# A helical minibinder against the relaxosome protein TraM

TraM is a component of the relaxosome, the assembly that prepares plasmid DNA for transfer during bacterial conjugation. The site considered here runs along a largely hydrophobic helix, punctuated by charged residues, and continues into the loops and short helices beyond it.

Target sequence: MNDDNSSKRNRVYLTVPFSLLEKVDAHVEKMLEDGESRDTANRSSFVMEMFKLGLRVHENKINKDASEKTLDQKLELIAKNALMNGFIIDAIFGIIKETVDTSKVVRNEMLLDPDWPKEMKERVAGKLLEYFK

Starting binder, 78 residues: SKKKIRAVLLLLMRDIMKLYFIKGYLRKEKDGLSDEDEESLMKNMDEMFEEEILKLLDDEGKEEFKKMQKETYKKYLG

This is the structural model for those sequences.
């Protein structure tokens, strides 16, 4: 009747290589030398703590991989827009070569002001502050 | 990843450089460049920046970049 109560067993049996057991036992010995009690400094407790840590590291890796996948998706959108802009710029240059008389180009702040790139950088910075306030 | 971020920054730099090239053309200091030389300079910008972008990427990233270029051109510009 107790076996039929469907309690899940919470024990896992592992064959651990002697090289790993030697490392575990060395750490336990060091902990005992440092004054830890046998209640916390023993083979079973140390293995359980390493298991918990390993699981946490694994879960953190999964979360990091998911976050990097999201970043990659955002970078893809930016890259596609930059590619599209490049193709449009190429087409505009083709049109300009065929249609614009440069001797008639009207005065334009972008064309004539050597400080325009600096001023544009400042305007972009201001917009970024506004958007991410 | 930092490598993909740098690749995207290079694409943006390429676009800015093309715009500065057009700005210089519109200001038209007659410097003796032929139409063939001007077209060649524009094409060389693409090749120069693509080379630097590919250096930043591993083999998987290079394939993704080339695929994205082809798909973007086909989808948006024909």
């Amino acid at each position: 009747m107790n076996d039929d109560n469907s309690s899940k067993r919470n024990r896992v049996y592992l064959t651990v290589p002697f090289s790993l057991l030697e490392k575990v036992d060395a750490h336990v010995e060091k902990m005992l030398e440092d004054g830890e009690s046998r209640d916390t400094a023993n083979r079973s407790s140390f293995v359980m703590e390493m298991f918990k840590l390993g699981l946490r590291v694994h879960e953190n890796k999964i979360n990091k991989d998911a976050s990097e996948k999201t970043l990659d998706q955002k970078l893809e959108l930016i890259a596609k827009n930059a590619l599209m802009n490049g193709f449009i710029i190429d087409a505009i240059f083709g049109i300009i070569k065929e249609t614009v008389d440069t001797s008639k180009v009207v005065r334009n702040e972008m064309l004539l002001d050597p400080d325009w790139p600096k001023e544009m950088k400042e305007r972009v910075a201001g917009k970024l502050l506004e958007y991410f306030k | 990843s930092k490598k993909k971020i740098r690749a995207v920054l290079l694409l943006l730099m390429r676009d800015i450089m093309k715009l500065y090239f057009i700005k210089g053309y519109l200001r038209k200091e007659k410097d003796g460049l032929s139409d063939e030389d001007e077209e060649s300079l524009m094409k060389n910008m693409d090749e120069m920046f693509e080379e630097e972008i590919l250096k930043l990427l591993d083999d998987e990233g290079k394939e993704e970049f080339k695929k994205m270029q082809k798909e973007t051109y086909k989808k948006y510009l024909g």

At the outset, binder helix 1 lies along target L75, A79, L83, I89 and F93, with binder K4 and K18 forming salt bridges to target D72 and D90, respectively. Binder helix 4 covers the surface around target L83 and F87. All structures here are computer models, and every effect on binding is predicted from them, not measured. Each step makes one or more swaps in the incumbent, the best binder so far.

## 1. L12E

With L12E, the binder is expected to bind less tightly. Binder L12, in helix 1, only grazes target I78 and A82, but both are nonpolar and offer a carboxylate nothing in exchange for its water. That cost may explain why the variant cannot be placed reliably on the target. The starting design remains the incumbent.

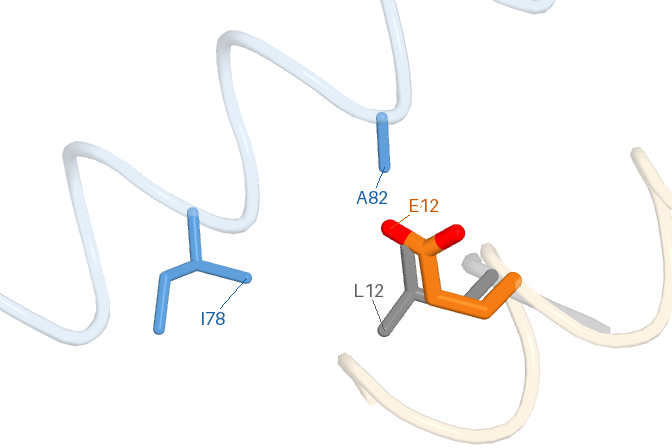
L12E beside target I78 and A82, with the old side chain gray, the new one orange and target residues blue. In every panel, a dashed line is a polar contact in that particular model; the description keeps to bonds found in a majority of the models.

## 2. D15I+Y20R+F21I+E38K

In terms of predicted binding, D15I+Y20R+F21I+E38K is a setback. In the incumbent, binder D15 rests on target I89 and F21 on target F93, while binder E38 is marginal and Y20 has no steady partner. Losing the aromatic pairing with F93 may matter, but the variant's placement is too uncertain to tell. The swaps are dropped.

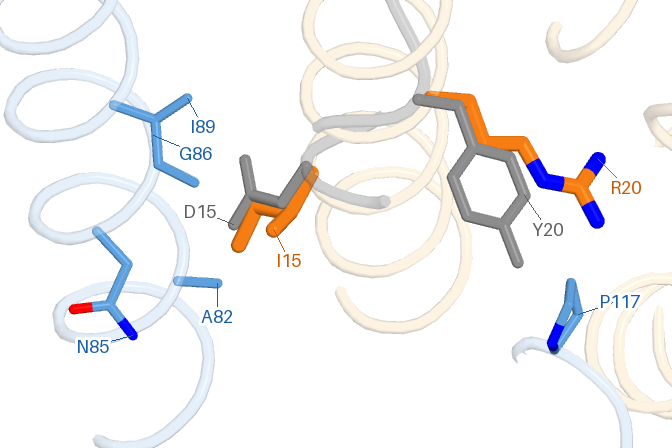
D15I and Y20R with target A82, N85, G86, I89 and P117.

## 3. I5Y+L19Y+L26T+L77H

The set I5Y+L19Y+L26T+L77H makes for a poorer predicted binder and is discarded. The original side chains lie against target L75, I89, L111 and F87, respectively. Each aliphatic residue gives way to something bulkier or more polar, which plausibly spoils the hydrophobic fit, and no dependable complex emerges.

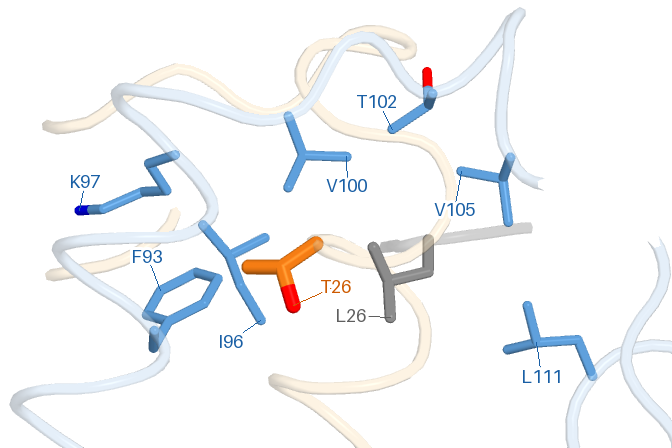
L26T among target F93, I96, V100, V105 and L111.

## 4. D37E

When D37E enters the binder, predicted affinity rises sharply. Neither aspartate nor glutamate at this helix 2 position touches the target steadily, so direct contacts do not explain the gain. Elsewhere, binder L26 picks up target V100, and binder R27 loses its hydrogen bond to the backbone of target L111. Binder Y76, formerly against target M84, now sits by D90 and F93, suggesting that the extra methylene favors a different seating. This design becomes the incumbent.

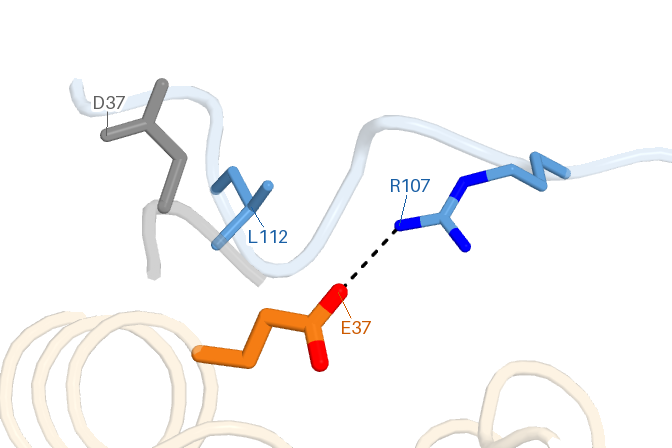
D37E near target R107 and L112.

## 5. K4Y+D15F+Y20I+Y76M

The model indicates that K4Y+D15F+Y20I+Y76M greatly weakens the interface. The swaps remove the charge that pairs binder K4 with target D72, the hydroxyl linking binder Y76 to target D90, and the ring that binder Y20 sets against target W116. Phenylalanine may also be too large where binder D15 meets the backbone of target G86. The variant finds no convincing position and is dropped.

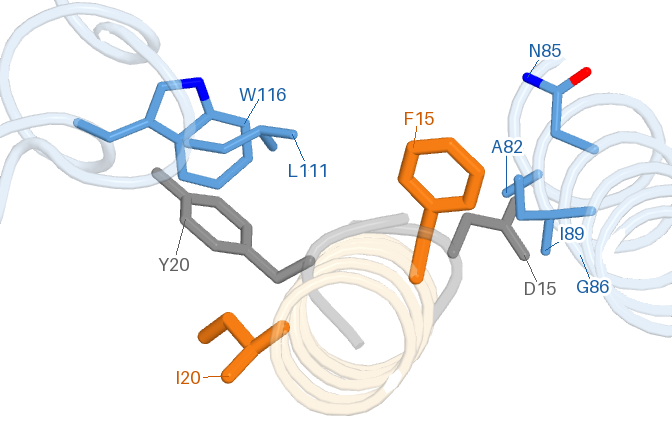
D15F and Y20I with target N85, G86, I89, L111 and W116.

## 6. L19F+Y25D+E37Q+N44T

Set against the incumbent, L19F+Y25D+E37Q+N44T is computed to be far worse. Binder Y25 spans target F93, I96, K97 and T102, a patch that a short, charged aspartate seems ill suited to cover. The binder residues facing target I89 and P117 change too, and position 37 loses its charge, so the cause cannot be isolated. No reliable pose results, and the incumbent stands.

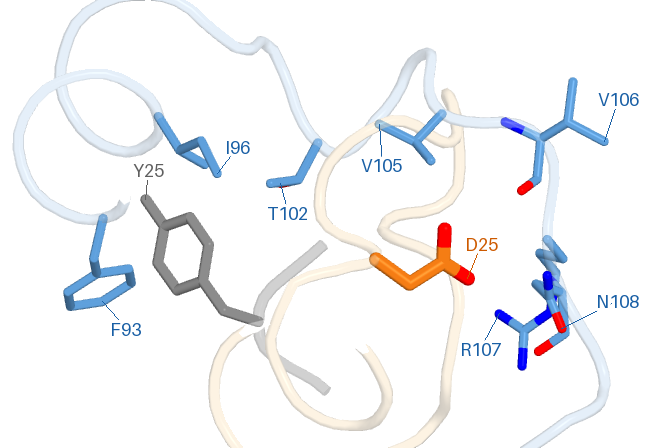
Y25D with target F93, I96, T102 and V105 through N108.

## 7. K23S+E37D

With K23S+E37D, the binder is expected to hold the target less tightly. Binder K23 reaches target N108, M110 and L111, whereas serine makes no lasting contact. The binder shifts, with helix 1 meeting target L128 and F132 and binder K4 no longer lying against target D72. Since E37D also undoes the earlier gain, serine cannot be blamed alone. Neither swap is kept.

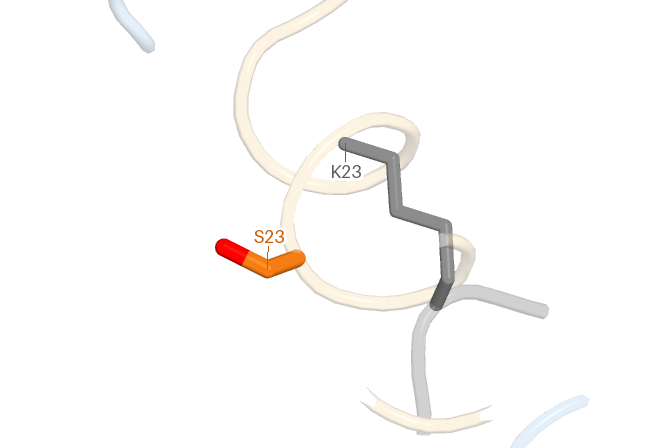
K23S, with no target residue close enough to be drawn.

## 8. I22L

For predicted binding, I22L is a step backward. Both isomers touch target F93 from helix 1, but binder K4 and L26 lose their packing against target D72 and V100, while binder K28 gains target T102. Moving the side-chain branch may alter how the whole helix sits. Isoleucine stays.

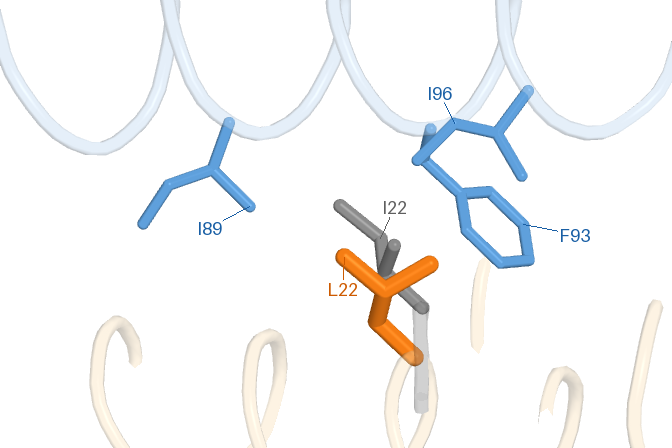
I22L beside target I89, F93 and I96.

## 9. L11I+L12M

The pair L11I+L12M makes the design a better predicted binder. Binder position 11 keeps target L83 and trades A79 for A82, while M12 only brushes target I78 and A82, the latter a firmer contact for the old leucine. Farther along helix 1, binder K30 gains hydrogen bonds to the backbone of target T102 and V105, although binder Y25 leaves target I96 and T102. The benefit may come from this resettling toward the target loop. Both swaps are carried forward.

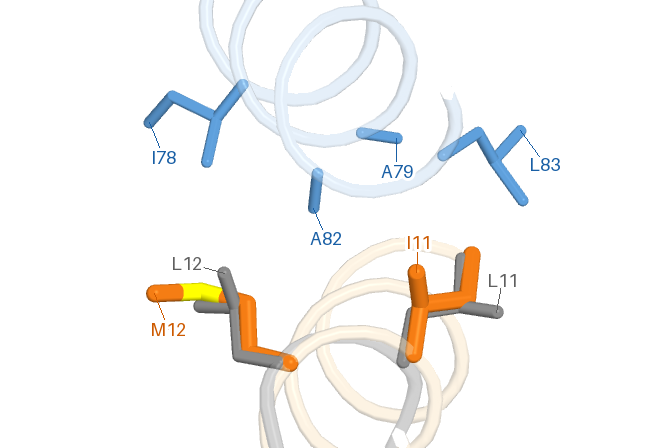
L11I and L12M with target I78, A79, A82 and L83.

## 10. D15G+Y76L

When D15G+Y76L is introduced, computed affinity falls steeply. Glycine removes the side chain resting on target I89 and tends to destabilize helices. Leucine in helix 4 cannot reproduce the hydrogen bond from binder Y76 to target D90, or its aromatic contact with target F93. Either loss could account for the poorly defined complex, and the pair is dropped.

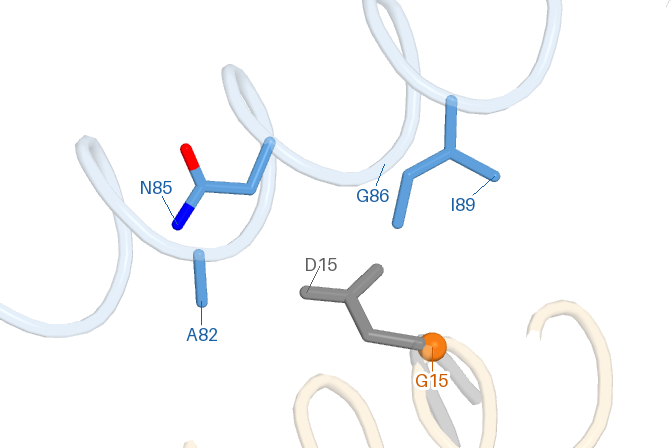
D15G facing target A82, N85, G86 and I89.

## 11. N44V

In the model, N44V severely weakens the interface. Binder N44, in helix 2, hydrogen-bonds to the backbone of target L111 and D113 and leans on P117. Valine is similar in size, but its side chain can neither donate nor accept a hydrogen bond. This lone swap leaves no trustworthy pose, suggesting that the amide is an anchor. Asparagine is retained.

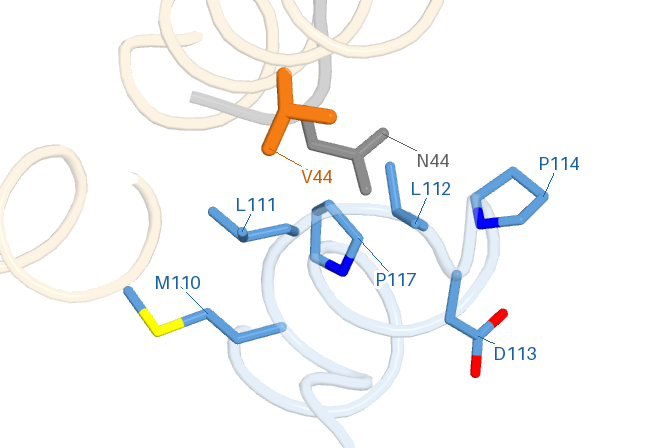
N44V with target M110 through P114 and P117.

## 12. S1F+K23L+E47Q+M48K

Compared with the incumbent, S1F+K23L+E47Q+M48K comes out far worse in the prediction. Binder M48 nestles among target W116, P117 and M120, probably an unfavorable place for a lysine charge. The swaps also alter binder S1, which hydrogen-bonds to target D72, and the residues facing target N108 and K121. With no credible complex to inspect, the contributions remain unresolved. The incumbent is unchanged.

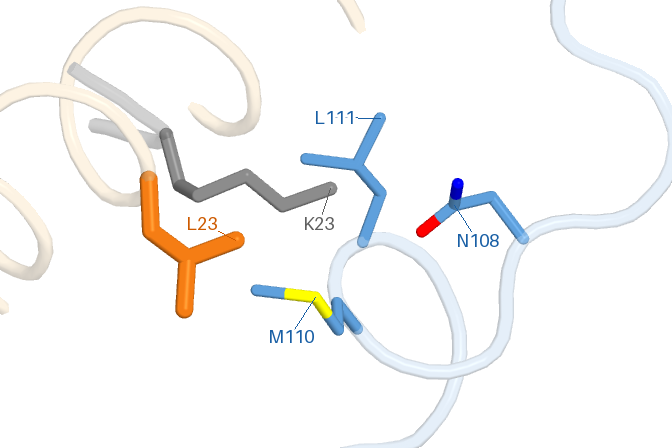
K23L beside target N108, M110 and L111.

## 13. I5P+K18F

With I5P+K18F, the binder is expected to bind much less tightly. Phenylalanine still touches target I89, but it forfeits the lysine's salt bridge to target D90 and hydrogen bond to the backbone of G86. Proline keeps the contact with target L75, though it may distort the start of helix 1. Either effect could be responsible, and neither swap is adopted.

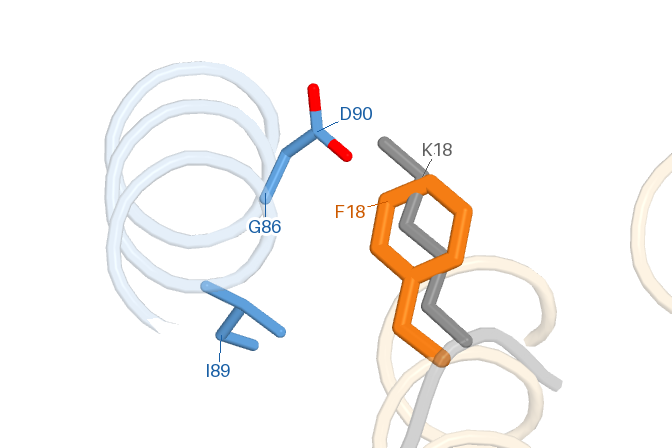
K18F with target G86, I89 and D90.

## 14. K4E+G24N+K30L+E47M

In terms of modelled binding, K4E+G24N+K30L+E47M is a large loss. K4E puts a like charge where there was a salt bridge to target D72, and K30L removes the amine that bonds to the backbone of target T102 and V105. The other swaps add bulk near target L111 and remove a charge near target P117. The variant has no well-defined placement and is set aside.

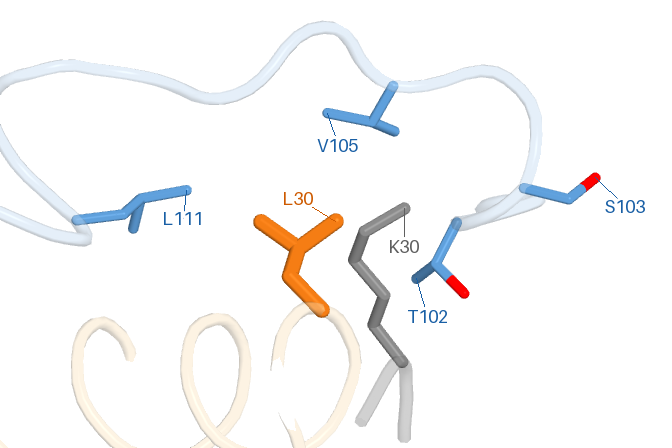
K30L with target T102, S103, V105 and L111.

## 15. M48L+E50H

The pair M48L+E50H yields a weaker predicted binder. Local partners are unchanged: leucine meets target W116, P117 and M120, and histidine meets target K121. At a distance, binder K30 lets go of target T102 and V105, while binder Y25 regains target I96 and T102. This roughly reverses the exchange in step 9, supporting the idea that the hold on the loop is worth more. The incumbent stays.

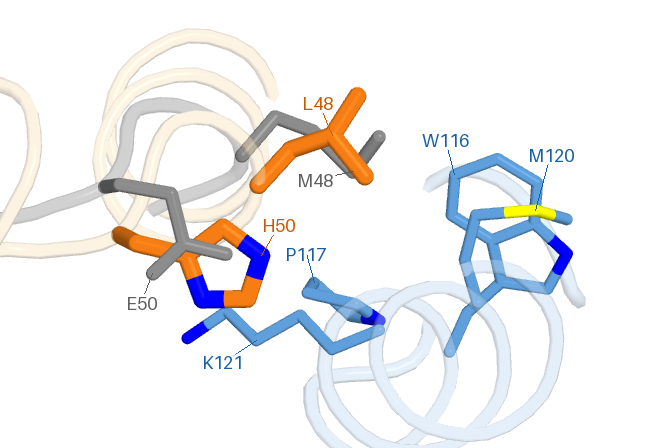
M48L and E50H with target W116, P117, M120 and K121.

## 16. D15N

When D15N is placed in the binder, predicted affinity falls. Asparagine keeps target I89 and adds a hydrogen bond to the backbone of target A82. However, binder K75 loses a salt bridge with target D90, and binder R27 replaces E37 against target L112. The local bond apparently does not repay the changes elsewhere, and the variant is not kept.

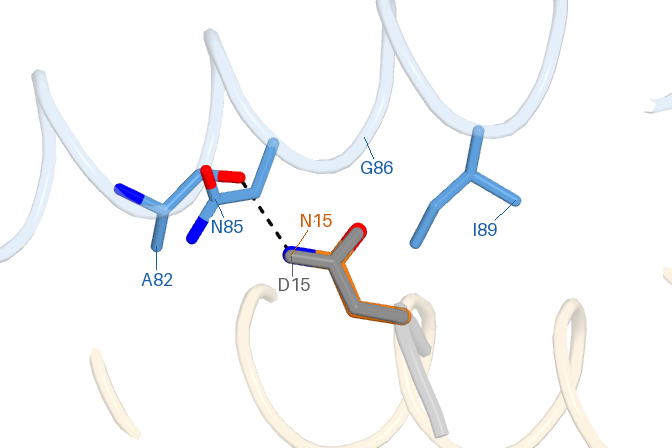
D15N facing target A82, N85, G86 and I89.

## 17. D15N+K23Y+Y25W+R27I

The model finds that D15N+K23Y+Y25W+R27I strengthens the interface. Binder Y23 retains the lysine's contacts with target N108 and L111, adds M110, and hydrogen-bonds to target N108 and the backbone of V106 and N108. A ring tipped with a hydroxyl seems well matched to this mixed surface. Binder W25 stays on target F93 and K97, and N15 again bonds to target A82.

Binder position 27 moves from target L111 to R107, which also gains a salt bridge with binder E37 and a hydrogen bond with the backbone of binder G32. Binder K30 and N44 give up their bonds to target T102 and L111, respectively. Because D15N alone is unfavorable, the gain presumably depends on the other swaps, whose shares are unknown. All four are carried forward.

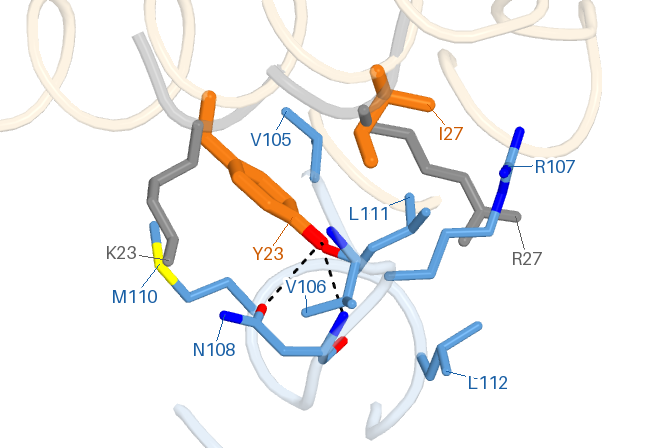
K23Y and R27I with target V105 through N108 and M110 through L112.

## 18. K4T+I27V

Relative to the incumbent, K4T+I27V is predicted to bind worse. Threonine still touches target D72 and L75, but offers a hydrogen bond in place of the salt bridge, and nearby binder I5 and V8 lose target L75 and A79, respectively. Valine preserves the contact with target R107. A looser start to helix 1 is a plausible cause, though the swaps are not tested apart. Both are dropped.

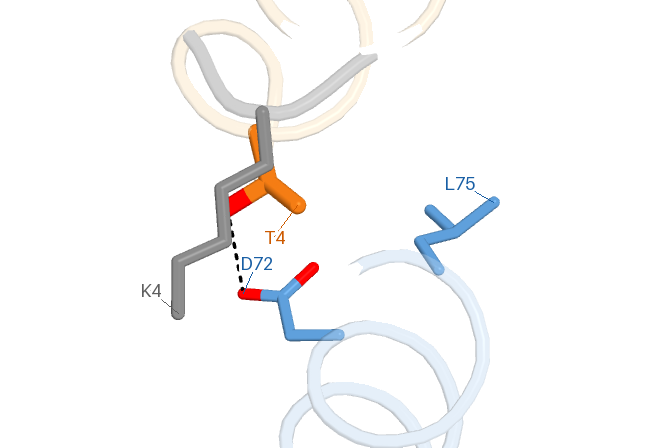
K4T beside target D72 and L75.

## 19. E47I

With E47I, the binder is expected to bind about as tightly as before. Isoleucine keeps target P117 and adds P114 and K118, and the hydrogen bond to target K121 survives, as it comes from the binder's backbone. Binder K30 recovers its bond to target T102, while binder E50 leaves target K121. These changes appear to balance, and the incumbent is retained.

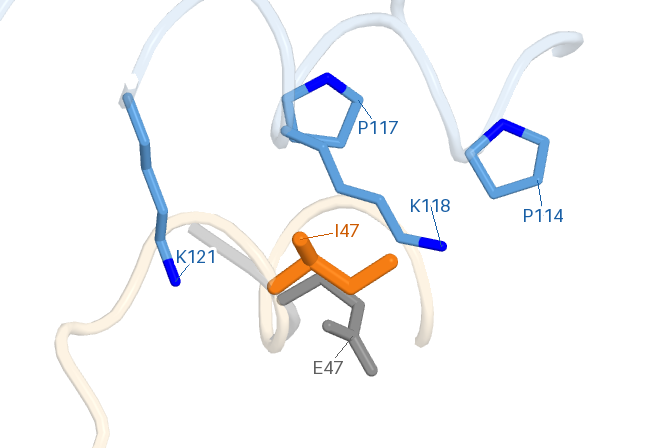
E47I with target P114, P117, K118 and K121.

## The resulting design and the target's preferences

The best design overall is that of step 17. It carries L11I+L12M+D15N+K23Y+Y25W+R27I+D37E and is predicted to bind far better than the start, with a confidently modelled interface.

Final binder: SKKKIRAVLLIMMRNIMKLYFIYGWLIKEKDGLSDEEEESLMKNMDEMFEEEILKLLDDEGKEEFKKMQKETYKKYLG

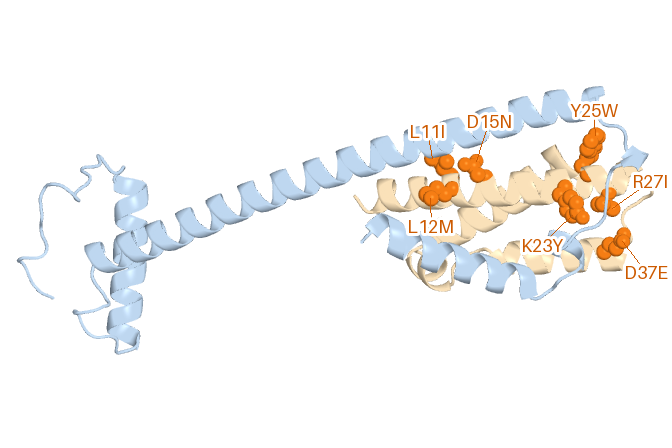
The whole final complex, with the target pale blue, the binder pale orange and side chains that differ from the start as orange spheres.

Along TraM's long helix, the predictions favor a nonpolar stripe on binder helix 1: aliphatic residues at 5, 8, 11, 19 and 22, with isoleucine preferred to leucine at 22, and an aromatic ring at 25. Lysines at binder 4 and 18 complement target D72 and D90, and binder Y76 links target D90 and F93.

Across target residues 100 to 113, the favored designs combine packing with hydrogen bonds to the backbone, using binder Y23, L26, K30 and especially N44. Glutamate is strongly preferred to aspartate at binder 37, although its advantage appears before its salt bridge to target R107 does. Binder M48 suits the patch around target W116, while position 47 accepts either glutamate or isoleucine.

The predictions disfavor an acid at binder 12 and valine in place of the amide at 44. Less certainly, since the evidence comes from combined swaps, they argue against removing the lysines at 4, 18 and 30, placing charge at 25 or 48, and introducing proline or glycine into helix 1.